# Side-chain edits in a minibinder against a bacterial nucleotidyl transferase domain protein

A leucine on a helix of the target stood out in this site, enclosed by side chains from both helices of an 83-residue minibinder. The target was a bacterial polymerase nucleotidyl transferase domain-containing protein.

Target sequence: MEKARIELPKDKIADFCKKWKVQEFALFGSVLRDDFMPESDVDVLVDFEPDARRSLLDIGTMVDDLQKIFGREVDLLTRKAVEQSRNYIRRKEILSSIEVVYVA

Starting binder sequence: SREERVRELRELYEAVDEILVPLWDDLRVYFWEEDMAERRRFSPEEIAERRRERRRIRRSFLREAREILQAIQRAMREVEEEQ

Predicted starting complex, target first:
């Protein structure tokens, strides 16, 4: 059981992950908390398979795909980007407060 | 040669993408860190307004970055299609 404040279209999320070679798809941020607002973005954390290669065009298409799937604005972060953050406390906070929706 | 021109454009695409992807990643991580700090200090209404502002900036960056990369791809196709 996830803590998400929205319905999760798991079949569509799985299809997205297969298309983009995502090995782990998780939600984080306000969608899992009490401060989630009607207009809030859905914060998504993706971890790619090691050999997946993506340009910024691909990232943009991924965001477009997810916004169609969730029917609202999506904020996409990669695990790599989070792990490169210089704020160790914040990095640990994100990674300890996720809800995994898909694993390859 | 035509092959050399396409190769140069492909190298340009890769160089620009190599600059833009880390900037995009840094922007999103920075915005996330800002939001986390702000939600302890600001009213719900102020947080919502700041989230909308960051969304607008994020969308504008991605749109403009995509347009630059797409323009390079179009140039490559035009060179490849020359007779």
């Amino acid at each position: 059981m996830e803590k998400a404040r929205i319905e999760l279209p798991k079949d569509k999320i799985a299809d997205f992950c297969k298309k983009w070679k995502v090995q782990e798809f998780a939600l984080f941020g306000s969608v899992l908390r009490d401060d989630f607002m009607p207009e809030s973005d859905v914060d998504v954390l993706v971890d790619f398979e090691p050999d997946a290669r993506r340009s910024l065009l691909d990232i943009g298409t991924m965001v477009d795909d997810l916004q169609k799937i969730f029917g609202r604005e999506v904020d996409l972060l990669t695990r790599k980007a989070v792990e490169q953050s210089r704020n160790y406390i914040r990095r640990k906070e994100i990674l300890s407060s996720i809800e995994v929706v898909y694993v390859a | 040669s035509r092959e050399e021109r396409v190769r140069e454009l492909r190298e340009l695409y890769e160089a620009v993408d190599e600059i833009l992807v880390p900037l995009w990643d840094d922007l999103r991580v920075y915005f996330w860190e800002e939001d986390m700090a702000e939600r302890r200090r600001f009213s719900p209404e102020e947080i919502a307004e700041r989230r909308r502002e960051r969304r607008r900036i994020r969308r504008s960056f991605l749109r403009e970055a995509r347009e630059i990369l797409q323009a390079i791809q179009r140039a490559m196709r035009e060179v490849e299609e020359e007779q």

That leucine, target L56, formed a nonpolar patch with L57. The site also included an acidic region (target D35, E39, D41, E73 and D75) and a largely nonpolar surface around target F28, L77 and I94. All structures and binding outcomes here were predicted by computer, not measured. Each variant was built on, and compared with, the best design so far, called the baseline.

## Variant 1: W24→Y

Binder W24, in helix 1, lay against target L56 and I59. With tyrosine in its place, computed binding was essentially unchanged, and the edit was not kept. Y24 retained L56 but lost I59, suggesting that a smaller aromatic ring covered enough of this patch.

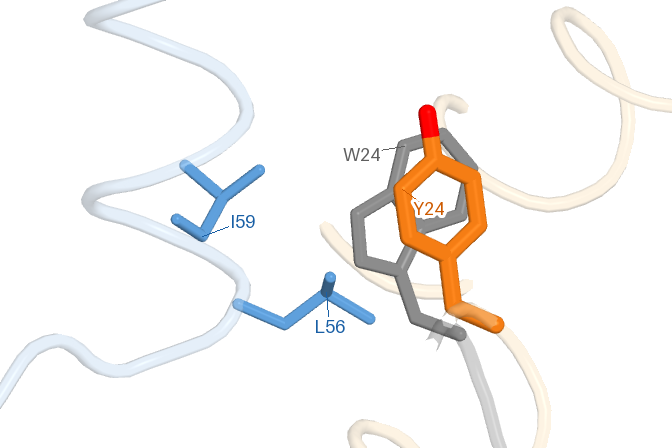
W24→Y beside target L56 and I59, with the old side chain in gray, the new one in orange and target residues in blue. In every panel, a dashed line is a polar contact in that particular model; only those that persist from model to model count as bonds in the text.

## Variant 2: R39→W

In helix 1, binder R39 rested on target R33, bringing two positive charges close together. The tryptophan variant was about as likely to bind, by the model, and the baseline stood. W39 touched target R33 and D35, but removing the apparent repulsion brought no net benefit.

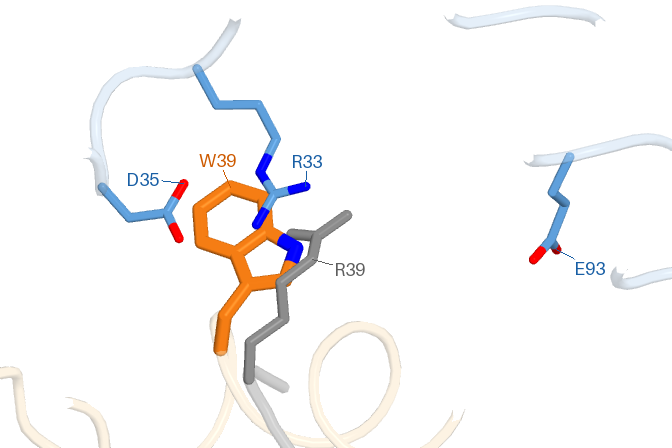
R39→W with target R33, D35 and E93.

## Variant 3: R39→F

The same binder arginine, next to target R33, became phenylalanine. Computed binding went down. F39 made no lasting contact, and helix 2 lost its packing on target M37 and its salt bridges to target D35 and E39. Arginine and tryptophan both reached target R33, so that contact may have steadied the region regardless of charge.

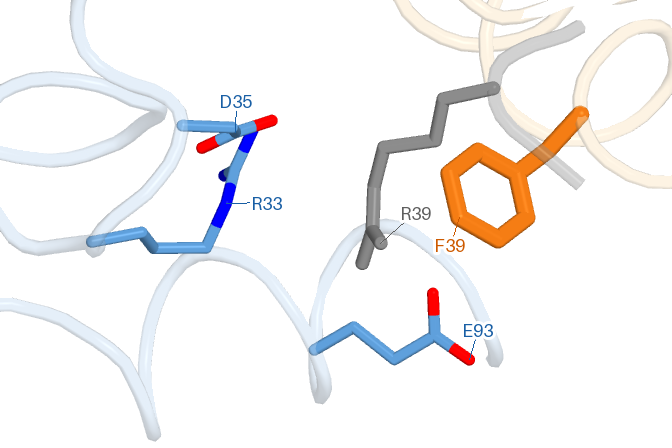
R39→F with target R33, D35 and E93.

## Variant 4: R58→K

Binder R58, in helix 2, formed salt bridges with target D41 and D75. Lysine made the design more likely to bind, by the model, and this variant became the baseline. K58 kept both bridges, while binder A48 gained contact with target E39, and binder R51 with target M37 and E39. The smaller charged group may have let helix 2 settle closer to the acidic loop.

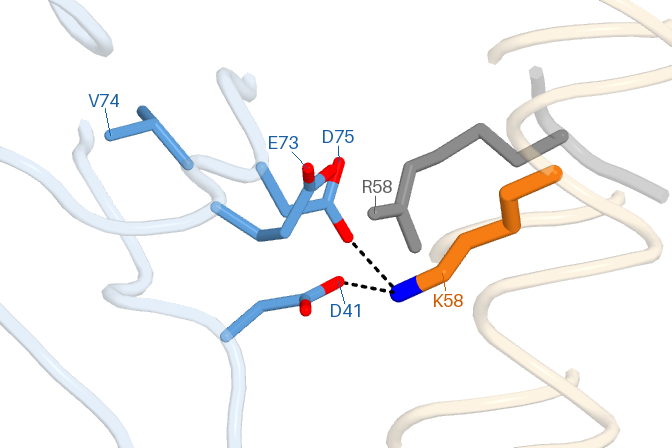
R58→K with target D41, E73, V74 and D75.

## Variant 5: L62→I

Binder L62, in helix 2, sat against target L56 and G60. Exchanging it for isoleucine lowered computed binding. I62 still touched L56 but no longer G60. A glycine leaves a helix surface open to close packing, and leucine, which branches farther from the backbone, probably fitted it better.

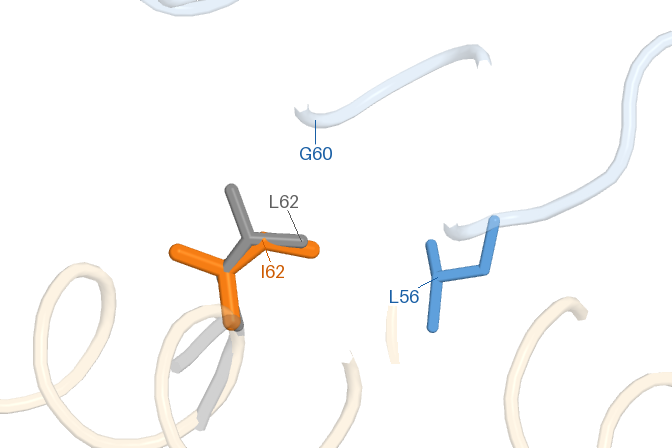
L62→I with target L56 and G60.

## Variant 6: R28→M

From helix 1, binder R28 lay across target D75 and L77, with a salt bridge to D75 and a hydrogen bond to the target L76 backbone. The methionine variant was less likely to bind, by the model. M28 preserved the packing but neither polar interaction, a loss for which this flexible side chain apparently offered too little in return.

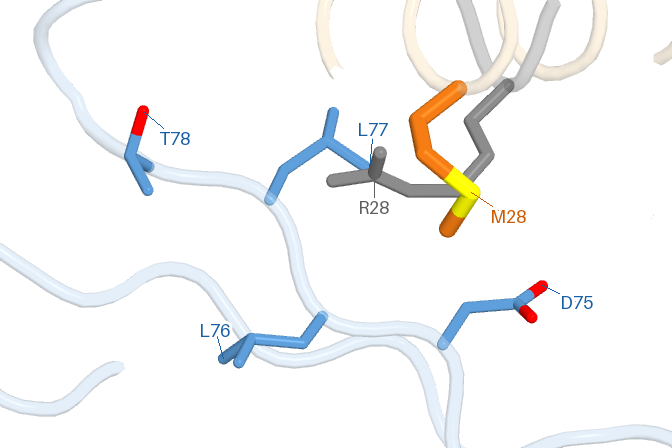
R28→M with target D75, L76, L77 and T78.

## Variant 7: R28→G + Y30→P + A48→V

Binder R28 engaged the target strand from D75 to L77, Y30 had no consistent partner, and A48 in helix 2 touched target E39. Together, the edits brought computed binding down.

The binder shifted on the target. G28 only grazed target L77, V48 lost contact, and binder W32 left target F28 and I94, although the P30 backbone gained a hydrogen bond to target N87. Glycine and proline both tend to destabilize helices and may have distorted helix 1, but the individual effects could not be separated.

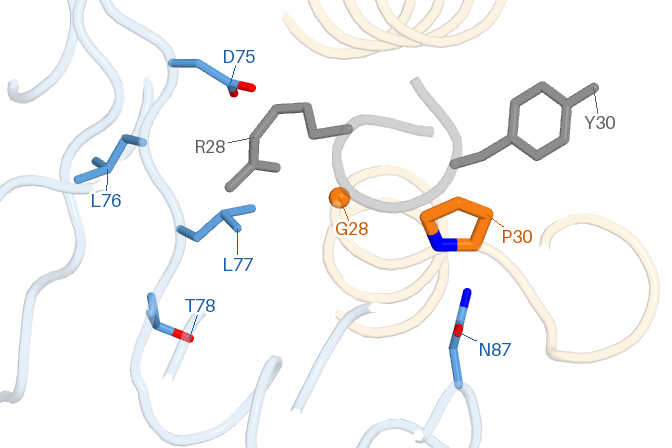
R28→G + Y30→P with target D75, L76, L77, T78 and N87.

## Variant 8: L62→F

Phenylalanine replaced binder L62, the neighbor of target L56 and G60. Computed binding fell. F62 kept both contacts, but elsewhere binder Y13 lost target S55 and binder R51 lost target M37. Taken with the isoleucine result, this suggested a position sensitive to shape, where extra bulk could disturb distant contacts.

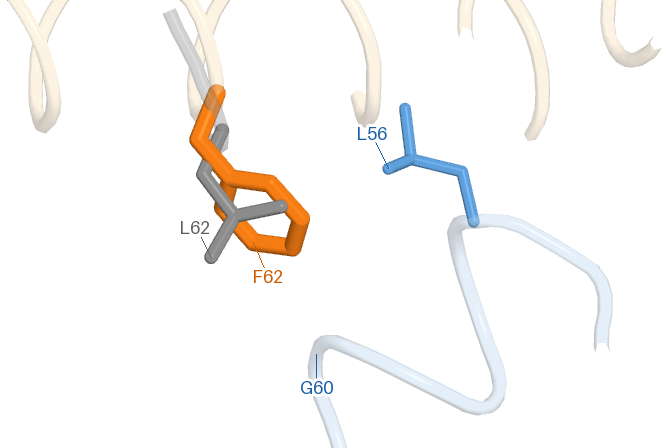
L62→F with target L56 and G60.

## Variant 9: R39→N + R51→T + K58→Y

Binder R39 touched target R33, and K58 bridged target D41 and D75. R51, in helix 2, paired with target D35, hydrogen-bonded to target S40 and lay along target M37 and E39. By the model, the variant was far less likely to bind.

Neither N39 nor T51 held on to the target, and Y58 offered target D75 a hydrogen bond and packing in place of the salt bridges. Stripping positive charge from opposite the acidic region was a likely cause, though no single edit could be blamed.

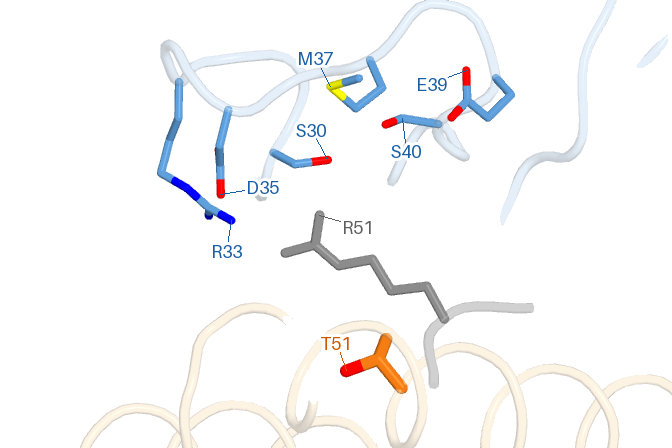
R51→T with target S30, R33, D35, M37, E39 and S40.

## Variant 10: D17→E + V29→A + R59→Y

In helix 1, binder D17 touched target S55 and hydrogen-bonded to the target L56 backbone, while V29 met target L77 and R90. In helix 2, R59 formed a salt bridge with target E73. Computed binding dropped sharply.

E17 kept the hydrogen bond, but A29 lost L77 and Y59 found no stable partner. Binder Y13 and W24 also parted from target S55 and L56, respectively. Losses across several parts of the interface probably added up.

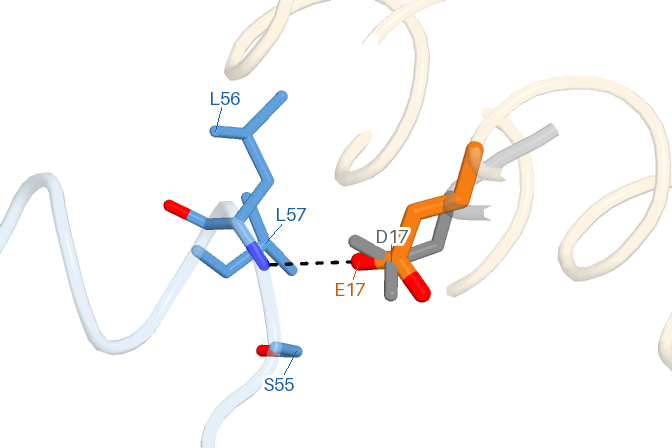
D17→E with target S55, L56 and L57.

## Variant 11: W24→Y

This edit recurred on the K58 baseline, where binder W24 touched only target L56. Computed binding stayed about level, and tryptophan was retained. Y24 made the same contact, again suggesting that either ring could serve.

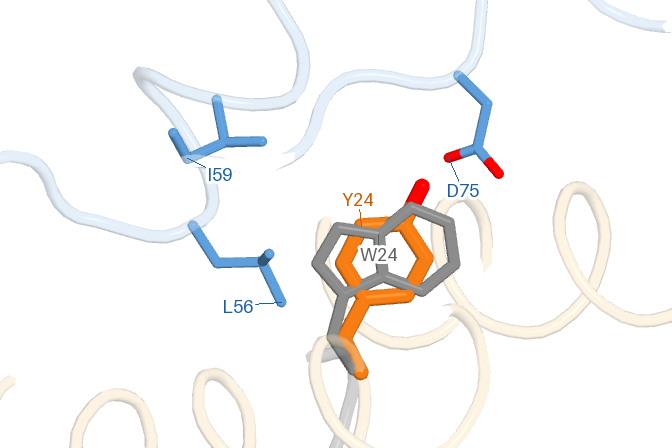
W24→Y with target L56, I59 and D75.

## Variant 12: D17→E

Binder D17, which contacted target S55 and the L56 backbone, was lengthened to glutamate with no accompanying edit. The design became less likely to bind, by the model. E17 kept those contacts and added packing on L56, yet binder Y13 again lost its hydrogen bond and packing with S55. The extra methylene may have crowded this end of the target helix.

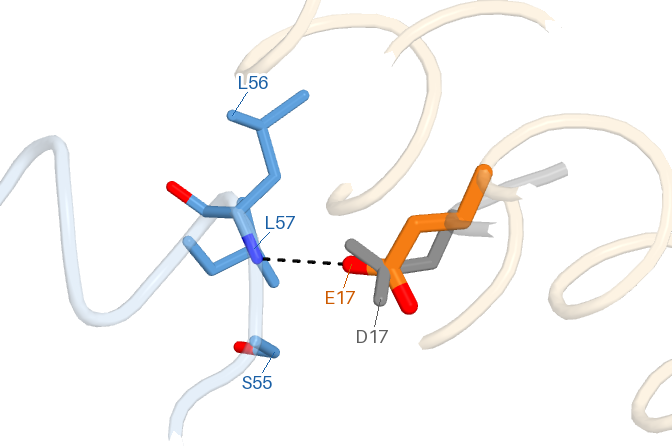
D17→E with target S55, L56 and L57.

## Variant 13: E33→W + I47→F + R55→E

Binder E33, in helix 1, paired with target R90 and hydrogen-bonded to target N87. In helix 2, I47 touched target M37, while R55 bridged to target D41 and bonded to the backbone of target P38 and E39. A large fall in computed binding followed.

W33 lay on target I89, R90 and E93 without a salt bridge, F47 lost contact, and E55 placed a negative charge near target D41 and D75. That repulsion was a plausible contributor, although the charge reversal was not tested alone.

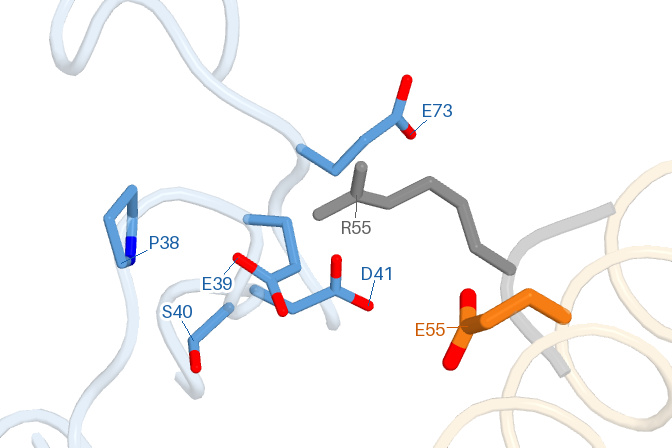
R55→E with target P38, E39, S40, D41 and E73.

## Variant 14: D17→F + R51→H + A65→L

Binder D17 bonded to the target L56 backbone, R51 held the target loop from D35 to S40, and A65 in helix 2 just brushed target L56. The variant was much less likely to bind, by the model. It could not be placed reliably on the target, so no contacts were available to explain the result.

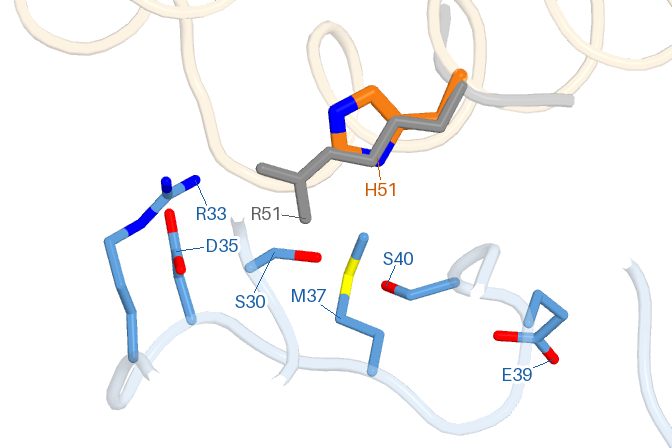
R51→H with target S30, R33, D35, M37, E39 and S40.

## Variant 15: W32→V

Binder W32, in helix 1, covered target F28, R90 and I94. Valine left computed binding about where it was and was not carried forward. V32 touched target F28, L77 and I94, while binder V29 gained contact with target A81 and binder E33 with target S85. A small nonpolar side chain seemed sufficient, perhaps helped by these adjustments.

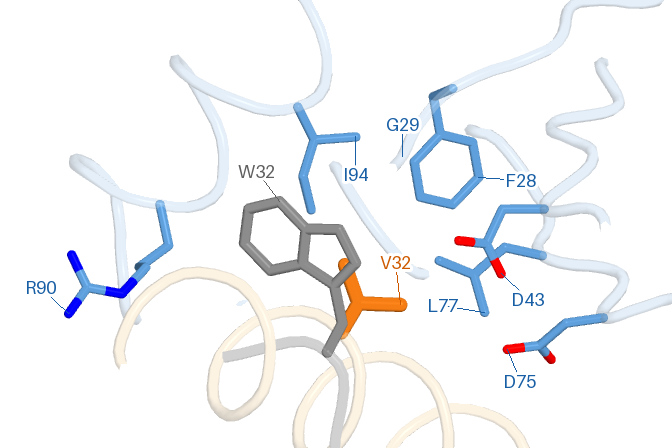
W32→V with target F28, G29, D43, D75, L77, R90 and I94.

## Variant 16: D17→N + R28→L + V29→L

Binder D17 met target S55 and the L56 backbone, R28 made polar and packing contacts from target D75 to L77, and V29 touched target L77 and R90. Computed binding went up, and all three edits entered the baseline.

N17 preserved the contacts of the similarly sized aspartate, and L29 had the same partners as valine. L28 rested on D75 and L77 without arginine's polar bonds, as methionine had done when computed binding fell. The contacts therefore did not explain the gain. Two helix-favoring leucines may have fitted more snugly around L77, but no edit could be credited individually.

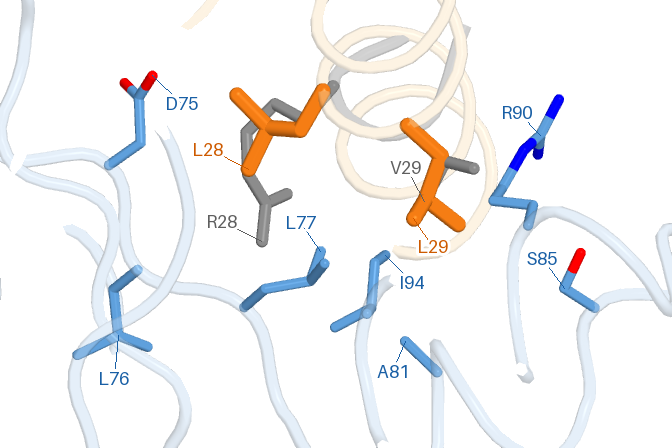
R28→L + V29→L with target D75, L76, L77, A81, S85, R90 and I94.

## Final design: D17→N + R28→L + V29→L + R58→K

Variant 16 was the best design overall. Its interface was confidently predicted, and its computed binding was far above that of the starting binder.

Final binder sequence: SREERVRELRELYEAVNEILVPLWDDLLLYFWEEDMAERRRFSPEEIAERRRERRRIKRSFLREAREILQAIQRAMREVEEEQ

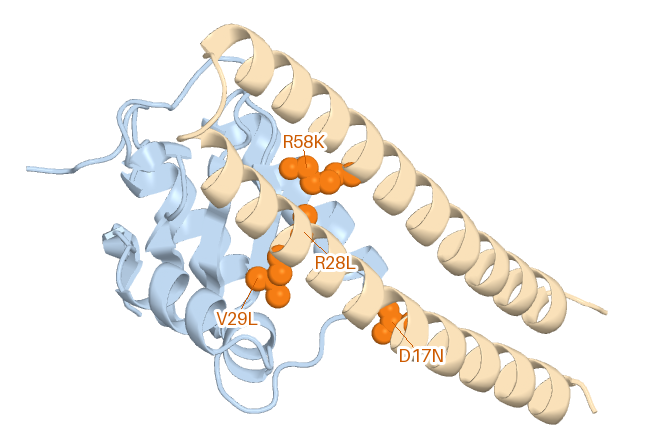
The final complex, with the target in pale blue, the binder in pale orange and side chains that differ from the start as orange spheres.

## What the predictions favored

Opposite the target's acidic region, the predictions favored positive side chains along binder helix 2: R51, R52, R55, K58 and R59. Lysine at 58 gave the only gain traceable to a single edit.

Around target L56, L57 and G60, they favored leucine at binder position 62, either tryptophan or tyrosine at 24, and a short hydrogen-bonding residue at 17 that left binder Y13 on target S55. Near target L77, F28 and I94, nonpolar side chains suited the model: leucines at 28 and 29, tested only together with N17, and tryptophan or valine at 32.

The single edits to avoid, by the model, were glutamate at 17, methionine at 28, phenylalanine at 39, and isoleucine or phenylalanine at 62. The combination placing glycine and proline in helix 1 was also disfavored. Computed binding fell most in the combinations that removed a positive charge from binder position 51, 55, 58 or 59.